Designing a minibinder against an XRE-family transcriptional regulator

The target is a transcriptional regulator with an XRE-family HTH domain, from Streptosporangium.

Target sequence: MTHLMKRLDEHRRSQGITLVVVAGQLGTYKSTLSKWSSGSDSPLFHRAVAYASAVNARIVLPHQGRVLAEGLDIVDALPDLRRFVGAPYRRMAARVGLHYKTLETFEARTGPRYLSTVEMYAAGLGLSLGMLPAVELAVAP

Starting minibinder sequence: DEDDEEEERIDAAVLIAAIRFLRAAREGENIKEAARDLQEVAEELIKKAKNGKLRKFLERVKEVASGLDAEELIKAFRSR

Here is the predicted structure of the unmutated complex.
Amino acid sequence: MTHLMKRLDEHRRSQGITLVVVAGQLGTYKSTLSKWSSGSDSPLFHRAVAYASAVNARIVLPHQGRVLAEGLDIVDALPDLRRFVGAPYRRMAARVGLHYKTLETFEARTGPRYLSTVEMYAAGLGLSLGMLPAVELAVAP
Amino acid sequence: DEDDEEEERIDAAVLIAAIRFLRAAREGENIKEAARDLQEVAEELIKKAKNGKLRKFLERVKEVASGLDAEELIKAFRSR
């Protein structure tokens, strides 16, 4: 469920960034971040995106070697993708072992989403969230 | 006809452009630019299309984009 947060934690360590720095940037405690990385707790998606930014990474929705959406835009892109591919909630739910109402509620709900819910919705479409390093070298004339 | 797997044959480029068009329509900004980008991607993919069904779908996407109609775009994807 939270494999993404484990990967972000590994990336954080590879960048030499301490949990104290990330906790400070997000306005939270180190223990909270550790629970996200271990899978003990799932963050709200916007907090996962903030974590990625704090460690110079992007949360992305990859497909066919391209990025369909990234960051907070993923929340709206997933329902658009479902509508485009015509995937019924029953097929998606069966693929990930959920009741279809969980996926239907995702689209109807306003406000923040848990990372785990975003991950399961994507999995229902045969997609998975990924992370990439921040893009800072693509500036050209 | 081996083209029964249309979902896997839709290039991510058209999906990206379509998502951006829907976002532009929701925000009420840059709708014409997003539509033009979607038309351009569709035109490029029409040139590469080996499947008549895929080509017809991409022509429909191009037509719908030129009309700036987000709901018709969704219908075009659903009916492909």

All structures and binding effects described here are computed predictions, not experimental measurements.

Trial 1. The binder changes I10L and A12Y rank far lower than the starting design, our first baseline. On binder helix 1, I10 only grazes target Q64, while A12 nestles against target H63, Q64 and R66 and makes a backbone hydrogen bond to Q64. The variant has no reliable binding pose. Tyrosine may be too large for the space alanine occupies, though its effect cannot be separated from that of I10L.

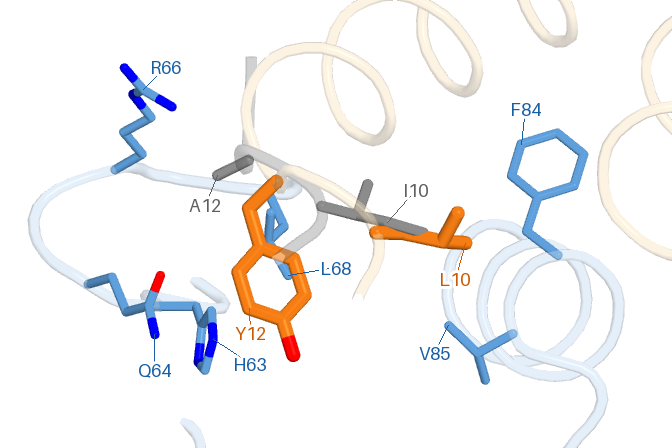
A12Y and I10L near target H63, Q64 and R66, with old side chains in gray, new ones in orange and target residues in blue. Dashes in these pictures mark polar contacts in a single prediction; the text follows the consensus of the predictions, so the two can differ.

Trial 2. With R26S and L73Y, predicted affinity decreases sharply. In the baseline, binder R26 forms a salt bridge with target D80, and L73, on binder helix 4, rests against target F84. Serine cannot supply that charge, and tyrosine may crowd the target's ring, but there is no trustworthy pose to confirm either explanation.

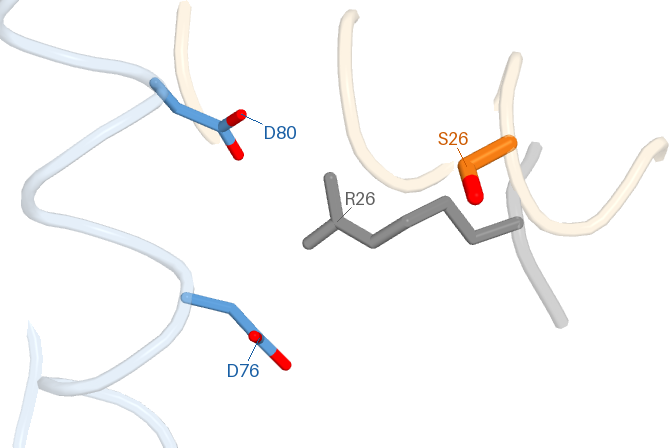
R26S beside target D76 and D80.

Trial 3. I10T and I74L are expected to make a much weaker binder. Binder I10 lies at the fringe of the interface, whereas I74 leans on target R83. Threonine makes position 10 more polar, and leucine moves the branch point at 74. Either might disturb packing, but the old contacts do not explain so large a drop, and the new pose is uncertain.

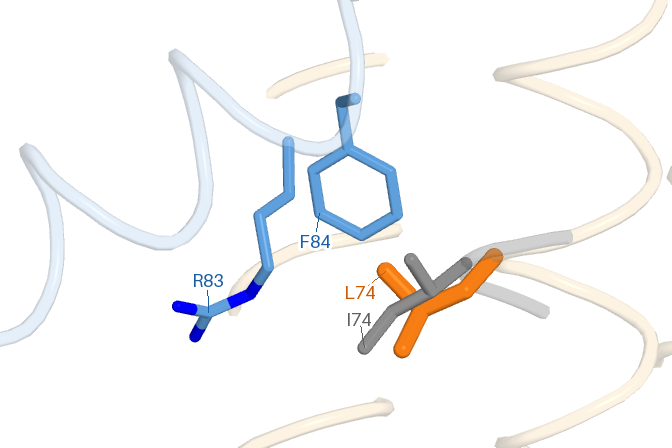
I74L beside target R83 and F84.

Trial 4. I19L with F77I ranks higher, and both changes enter the baseline. Binder I19 touched target A77 and L81; leucine keeps these and also reaches L68, D80 and F84. Binder I77 still meets target F84, while binder A12 loses contact with target H63. Leucine's shape plausibly suits this largely hydrophobic patch better, although F77I could also contribute.

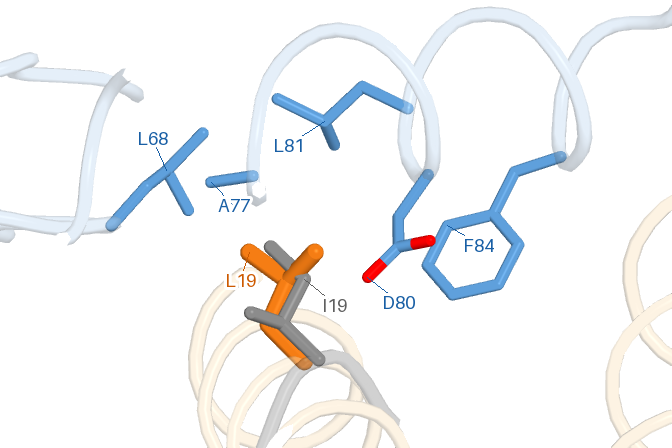
I19L among target L68, A77, D80, L81 and F84.

Trial 5. D1S, A12T and L22M increase predicted affinity, and all three are carried forward. Binder position 1 has no lasting target contact before or after. T12 sits against target H63 and R66, giving up alanine's contacts with Q64, and M22 covers target D80 and F84 as leucine did. Elsewhere, binder R26 gains a salt bridge to target D76, and binder L15 loses touch with target L68. The added charge pair may help, but no single change can take the credit.

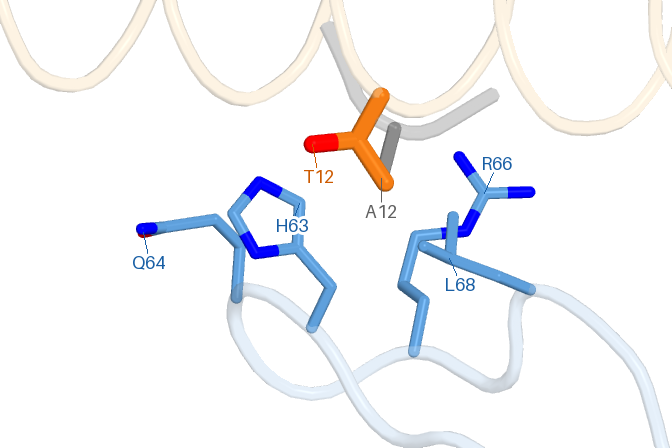
A12T with target H63, Q64, R66 and L68.

Trial 6. Combining R23S and R78Y gives a design that ranks far lower. Baseline R23 forms a salt bridge with target D73, while binder R78 touches target G86 and hydrogen-bonds to the backbone of target R83. The variant cannot be placed with confidence. Serine lacks arginine's charge and reach, and a rigid tyrosine may be unable to reproduce the backbone bond.

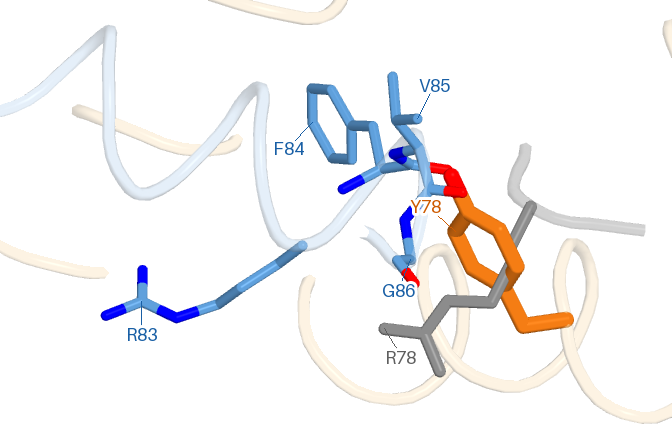
R78Y overlaid on the baseline pose, near target R83 and G86.

Trial 7. L19F and R26N bring a large decrease in predicted affinity. Binder L19 fits among target L68, A77, D80, L81 and F84, where an aromatic ring may be too bulky. Binder R26 pairs with target D76 and D80, though it also lies near the target's positive R83 and R109. Neutral asparagine would ease that repulsion but forfeit the salt bridges. No dependable pose emerges.

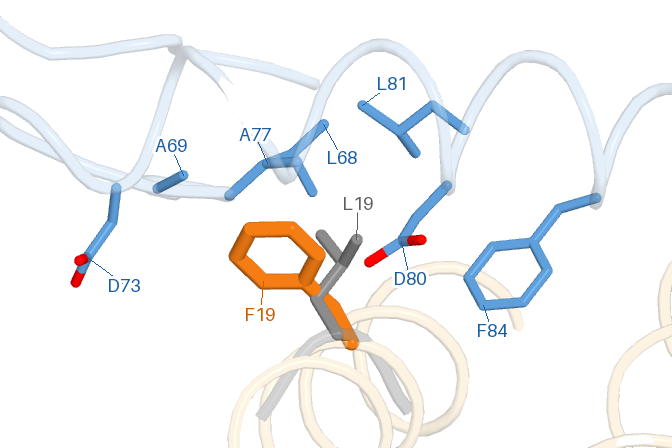
L19F overlaid on the baseline pose, among target L68, A77, L81 and F84.

Trial 8. The variant carrying I16Q and R26A is expected to be a far weaker binder. Binder I16 lies along the target strand at R66, V67 and L68. Glutamine puts a polar amide into that packing, while alanine removes the charge facing target D76 and D80. Both are plausible costs, though the new contacts cannot be modelled reliably.

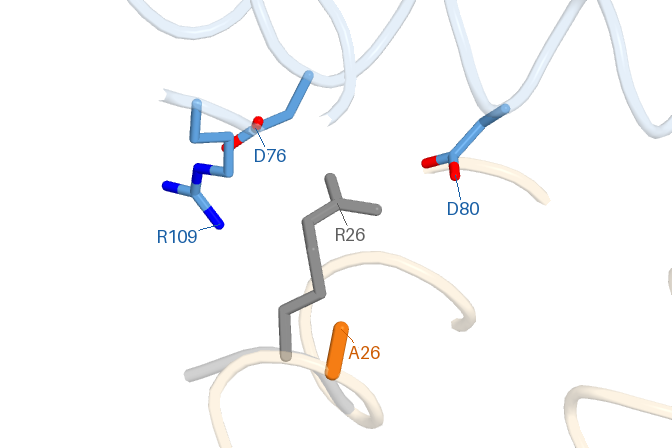
R26A overlaid on the baseline pose, near target D76, D80 and R109.

Trial 9. M22I together with R78H ranks much lower. In the baseline, flexible M22 lies over target D80 and F84, and binder R78 reaches target G86 and the R83 backbone. Isoleucine branches close to the helix and histidine is shorter than arginine, so either may fit poorly. Without a credible pose, this remains an inference.

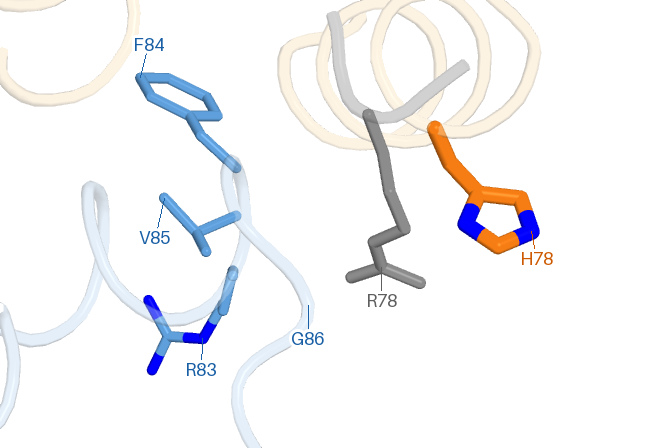
R78H overlaid on the baseline pose, near target R83 and G86.

Trial 10. After E8D and R23V, predicted affinity decreases steeply. Binder E8 contacts target Q64, and aspartate offers the same charge on a shorter arm. Valine at binder position 23 cannot maintain the salt bridge to target D73. That is the more drastic chemical change, but the pose is unresolved and neither change is tested alone.

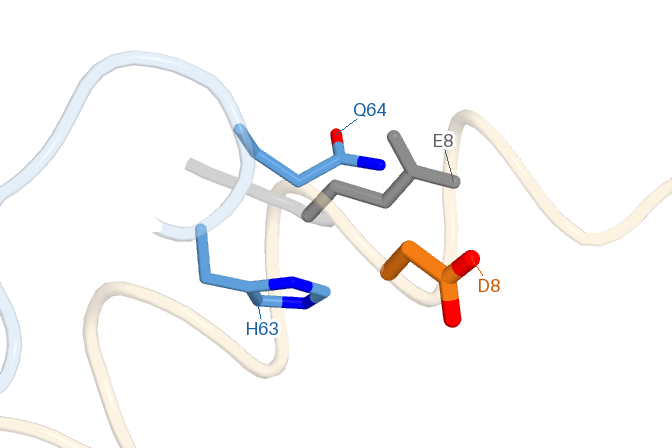
E8D beside target H63 and Q64.

Trial 11. R23F and R78Q are expected to produce a much weaker binder. Phenylalanine offers bulk but no charge to target D73, and glutamine can donate a hydrogen bond but may fall short of the target R83 backbone. No convincing pose is found. Small, branched and aromatic replacements for binder R23 have now all accompanied large losses, suggesting that its charge matters.

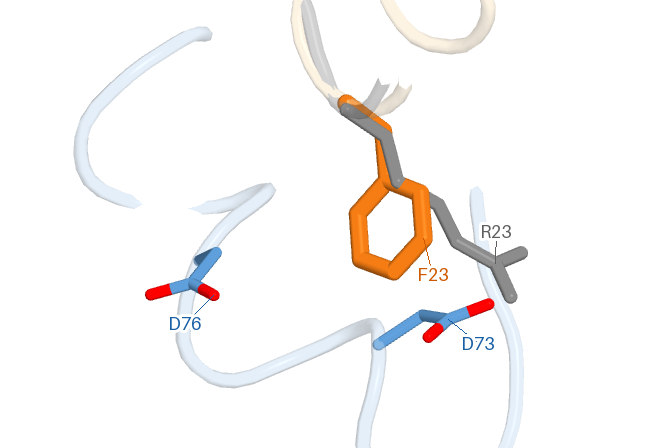
R23F overlaid on the baseline pose, near target D73 and D76.

Trial 12. With A13I and I77Y, predicted affinity increases, and the pair joins the baseline. Binder I13 settles against target R66, which alanine hardly reached, and Y77 puts an aromatic ring back against target F84. Binder L15 gains contacts with target L68 and L81, as does binder L73 with target F84. Meanwhile, binder L19 loses target D80, and R78 loses its bond to the target backbone. Better nonpolar packing may outweigh those losses.

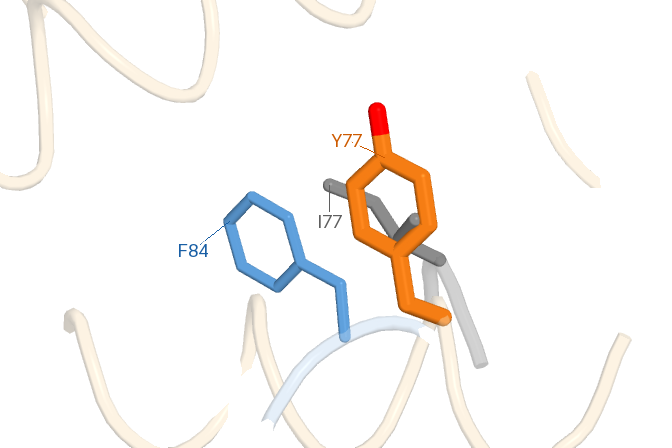
I77Y beside target F84.

Trial 13. R26S paired with I74V ranks lower. Binder V74 keeps isoleucine's contacts with target R83 and F84, but S26 gives up both the packing against target D76 and the salt bridge to D80. Binder R23 now touches target D76, apparently without making up the difference. The missing salt bridge is the likelier cause, although the smaller valine may also cost something.

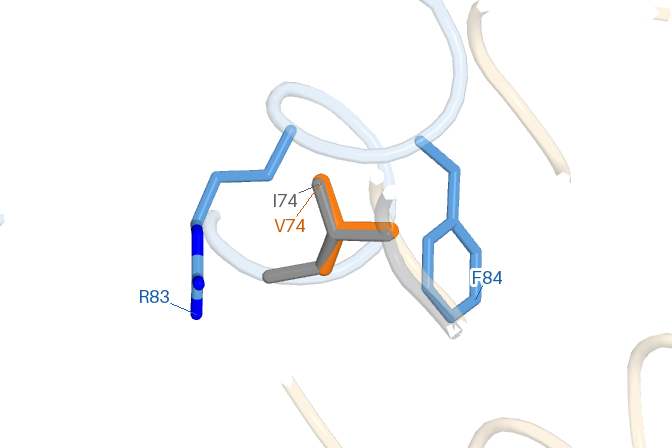
I74V beside target R83 and F84.

Trial 14. E8R and I13E leave predicted affinity about the same, so the baseline stays. Binder R8 makes fuller contact with target Q64 than glutamate did, while E13 only brushes target R66, forming no salt bridge despite their opposite charges. The effects may cancel, or both positions may matter little.

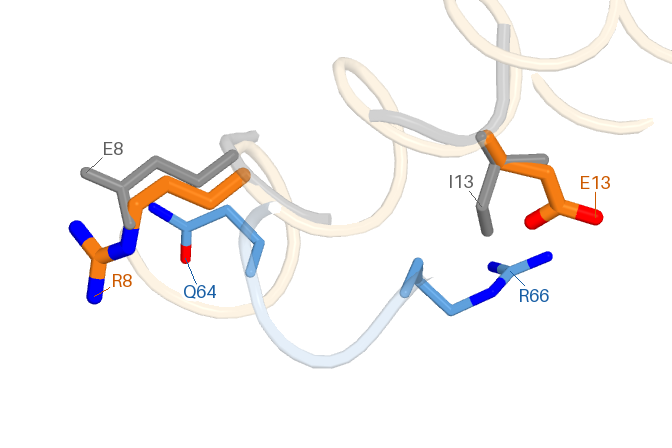
E8R and I13E near target Q64 and R66.

Trial 15. T12A, L19A and E71D decrease predicted affinity greatly. Binder T12 contacts target H63, Q64 and R66, but earlier baselines accommodated alanine there, and E71 has no persistent target contact. Suspicion therefore falls on L19A, which would leave a gap among target L68, A77, L81 and F84. The pose is too uncertain to confirm this.

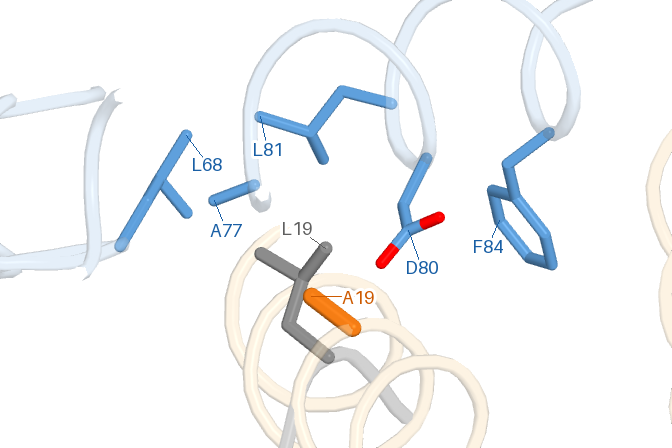
L19A among target L68, A77, L81 and F84.

Trial 16. A design with D4E and K48L ranks about level with the baseline and is not kept. Neither position 4, on binder helix 1, nor position 48, on helix 2, engages the target steadily before or after, which probably explains the lack of effect.

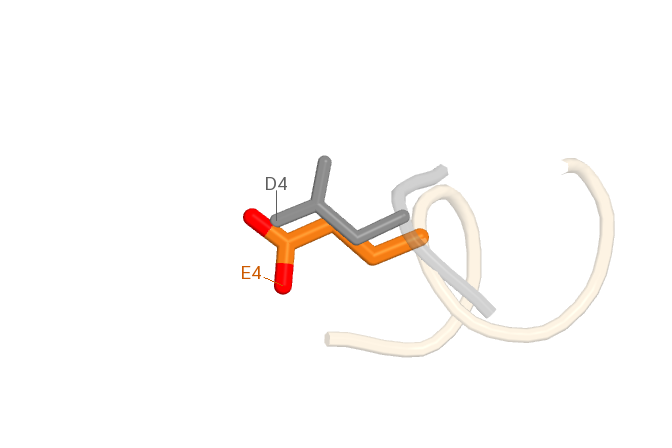
D4E, with no target residue close enough to be drawn.

Trial 17. R26K, L73P and R78W give a design expected to be a far weaker binder. The original residues contact target D76 and D80, F84, and G86, respectively. Lysine keeps the charge with less reach, proline is likely to distort binder helix 4, and tryptophan adds a bulky ring. No reliable pose is available to distinguish these effects.

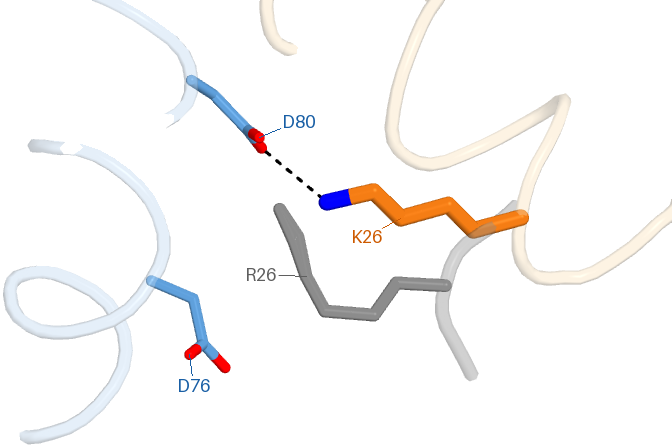
R26K beside target D76 and D80.

The best design is the one from trial 12, which ranks far higher than the start. It carries D1S, A12T, A13I, I19L, L22M and F77Y, the last reached by way of isoleucine.

Final sequence: SEDDEEEERIDTIVLIAALRFMRAAREGENIKEAARDLQEVAEELIKKAKNGKLRKFLERVKEVASGLDAEELIKAYRSR

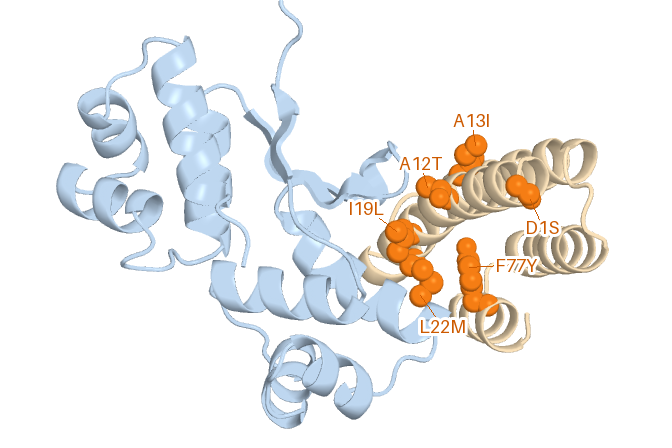
The final complex, with the target in pale blue, the binder in pale orange and side chains that differ from the start as orange spheres.

The predictions favor a hydrophobic binder face covering target L68, A77, L81 and especially F84. Binder L15, A18, L19 and M22 on helix 1 surround F84 together with L73, I74 and Y77 on helix 4. Leucine appears to be the best fit tried at position 19. Along the target stretch from H63 to L68, the favored binder residues are a compact threonine at 12 and isoleucine at 16, with positions 8 and 13 seemingly more tolerant.

Beside this patch, the predictions favor binder arginines at 23 and 26, paired with target D73 and D80, and another at 78, reaching target G86. They disfavor designs that replace those arginines, put a large ring at 12 or 19, shrink 19 to alanine, make 16 polar or place proline in helix 4. Because every trial combines changes, each of these single-position preferences remains an inference.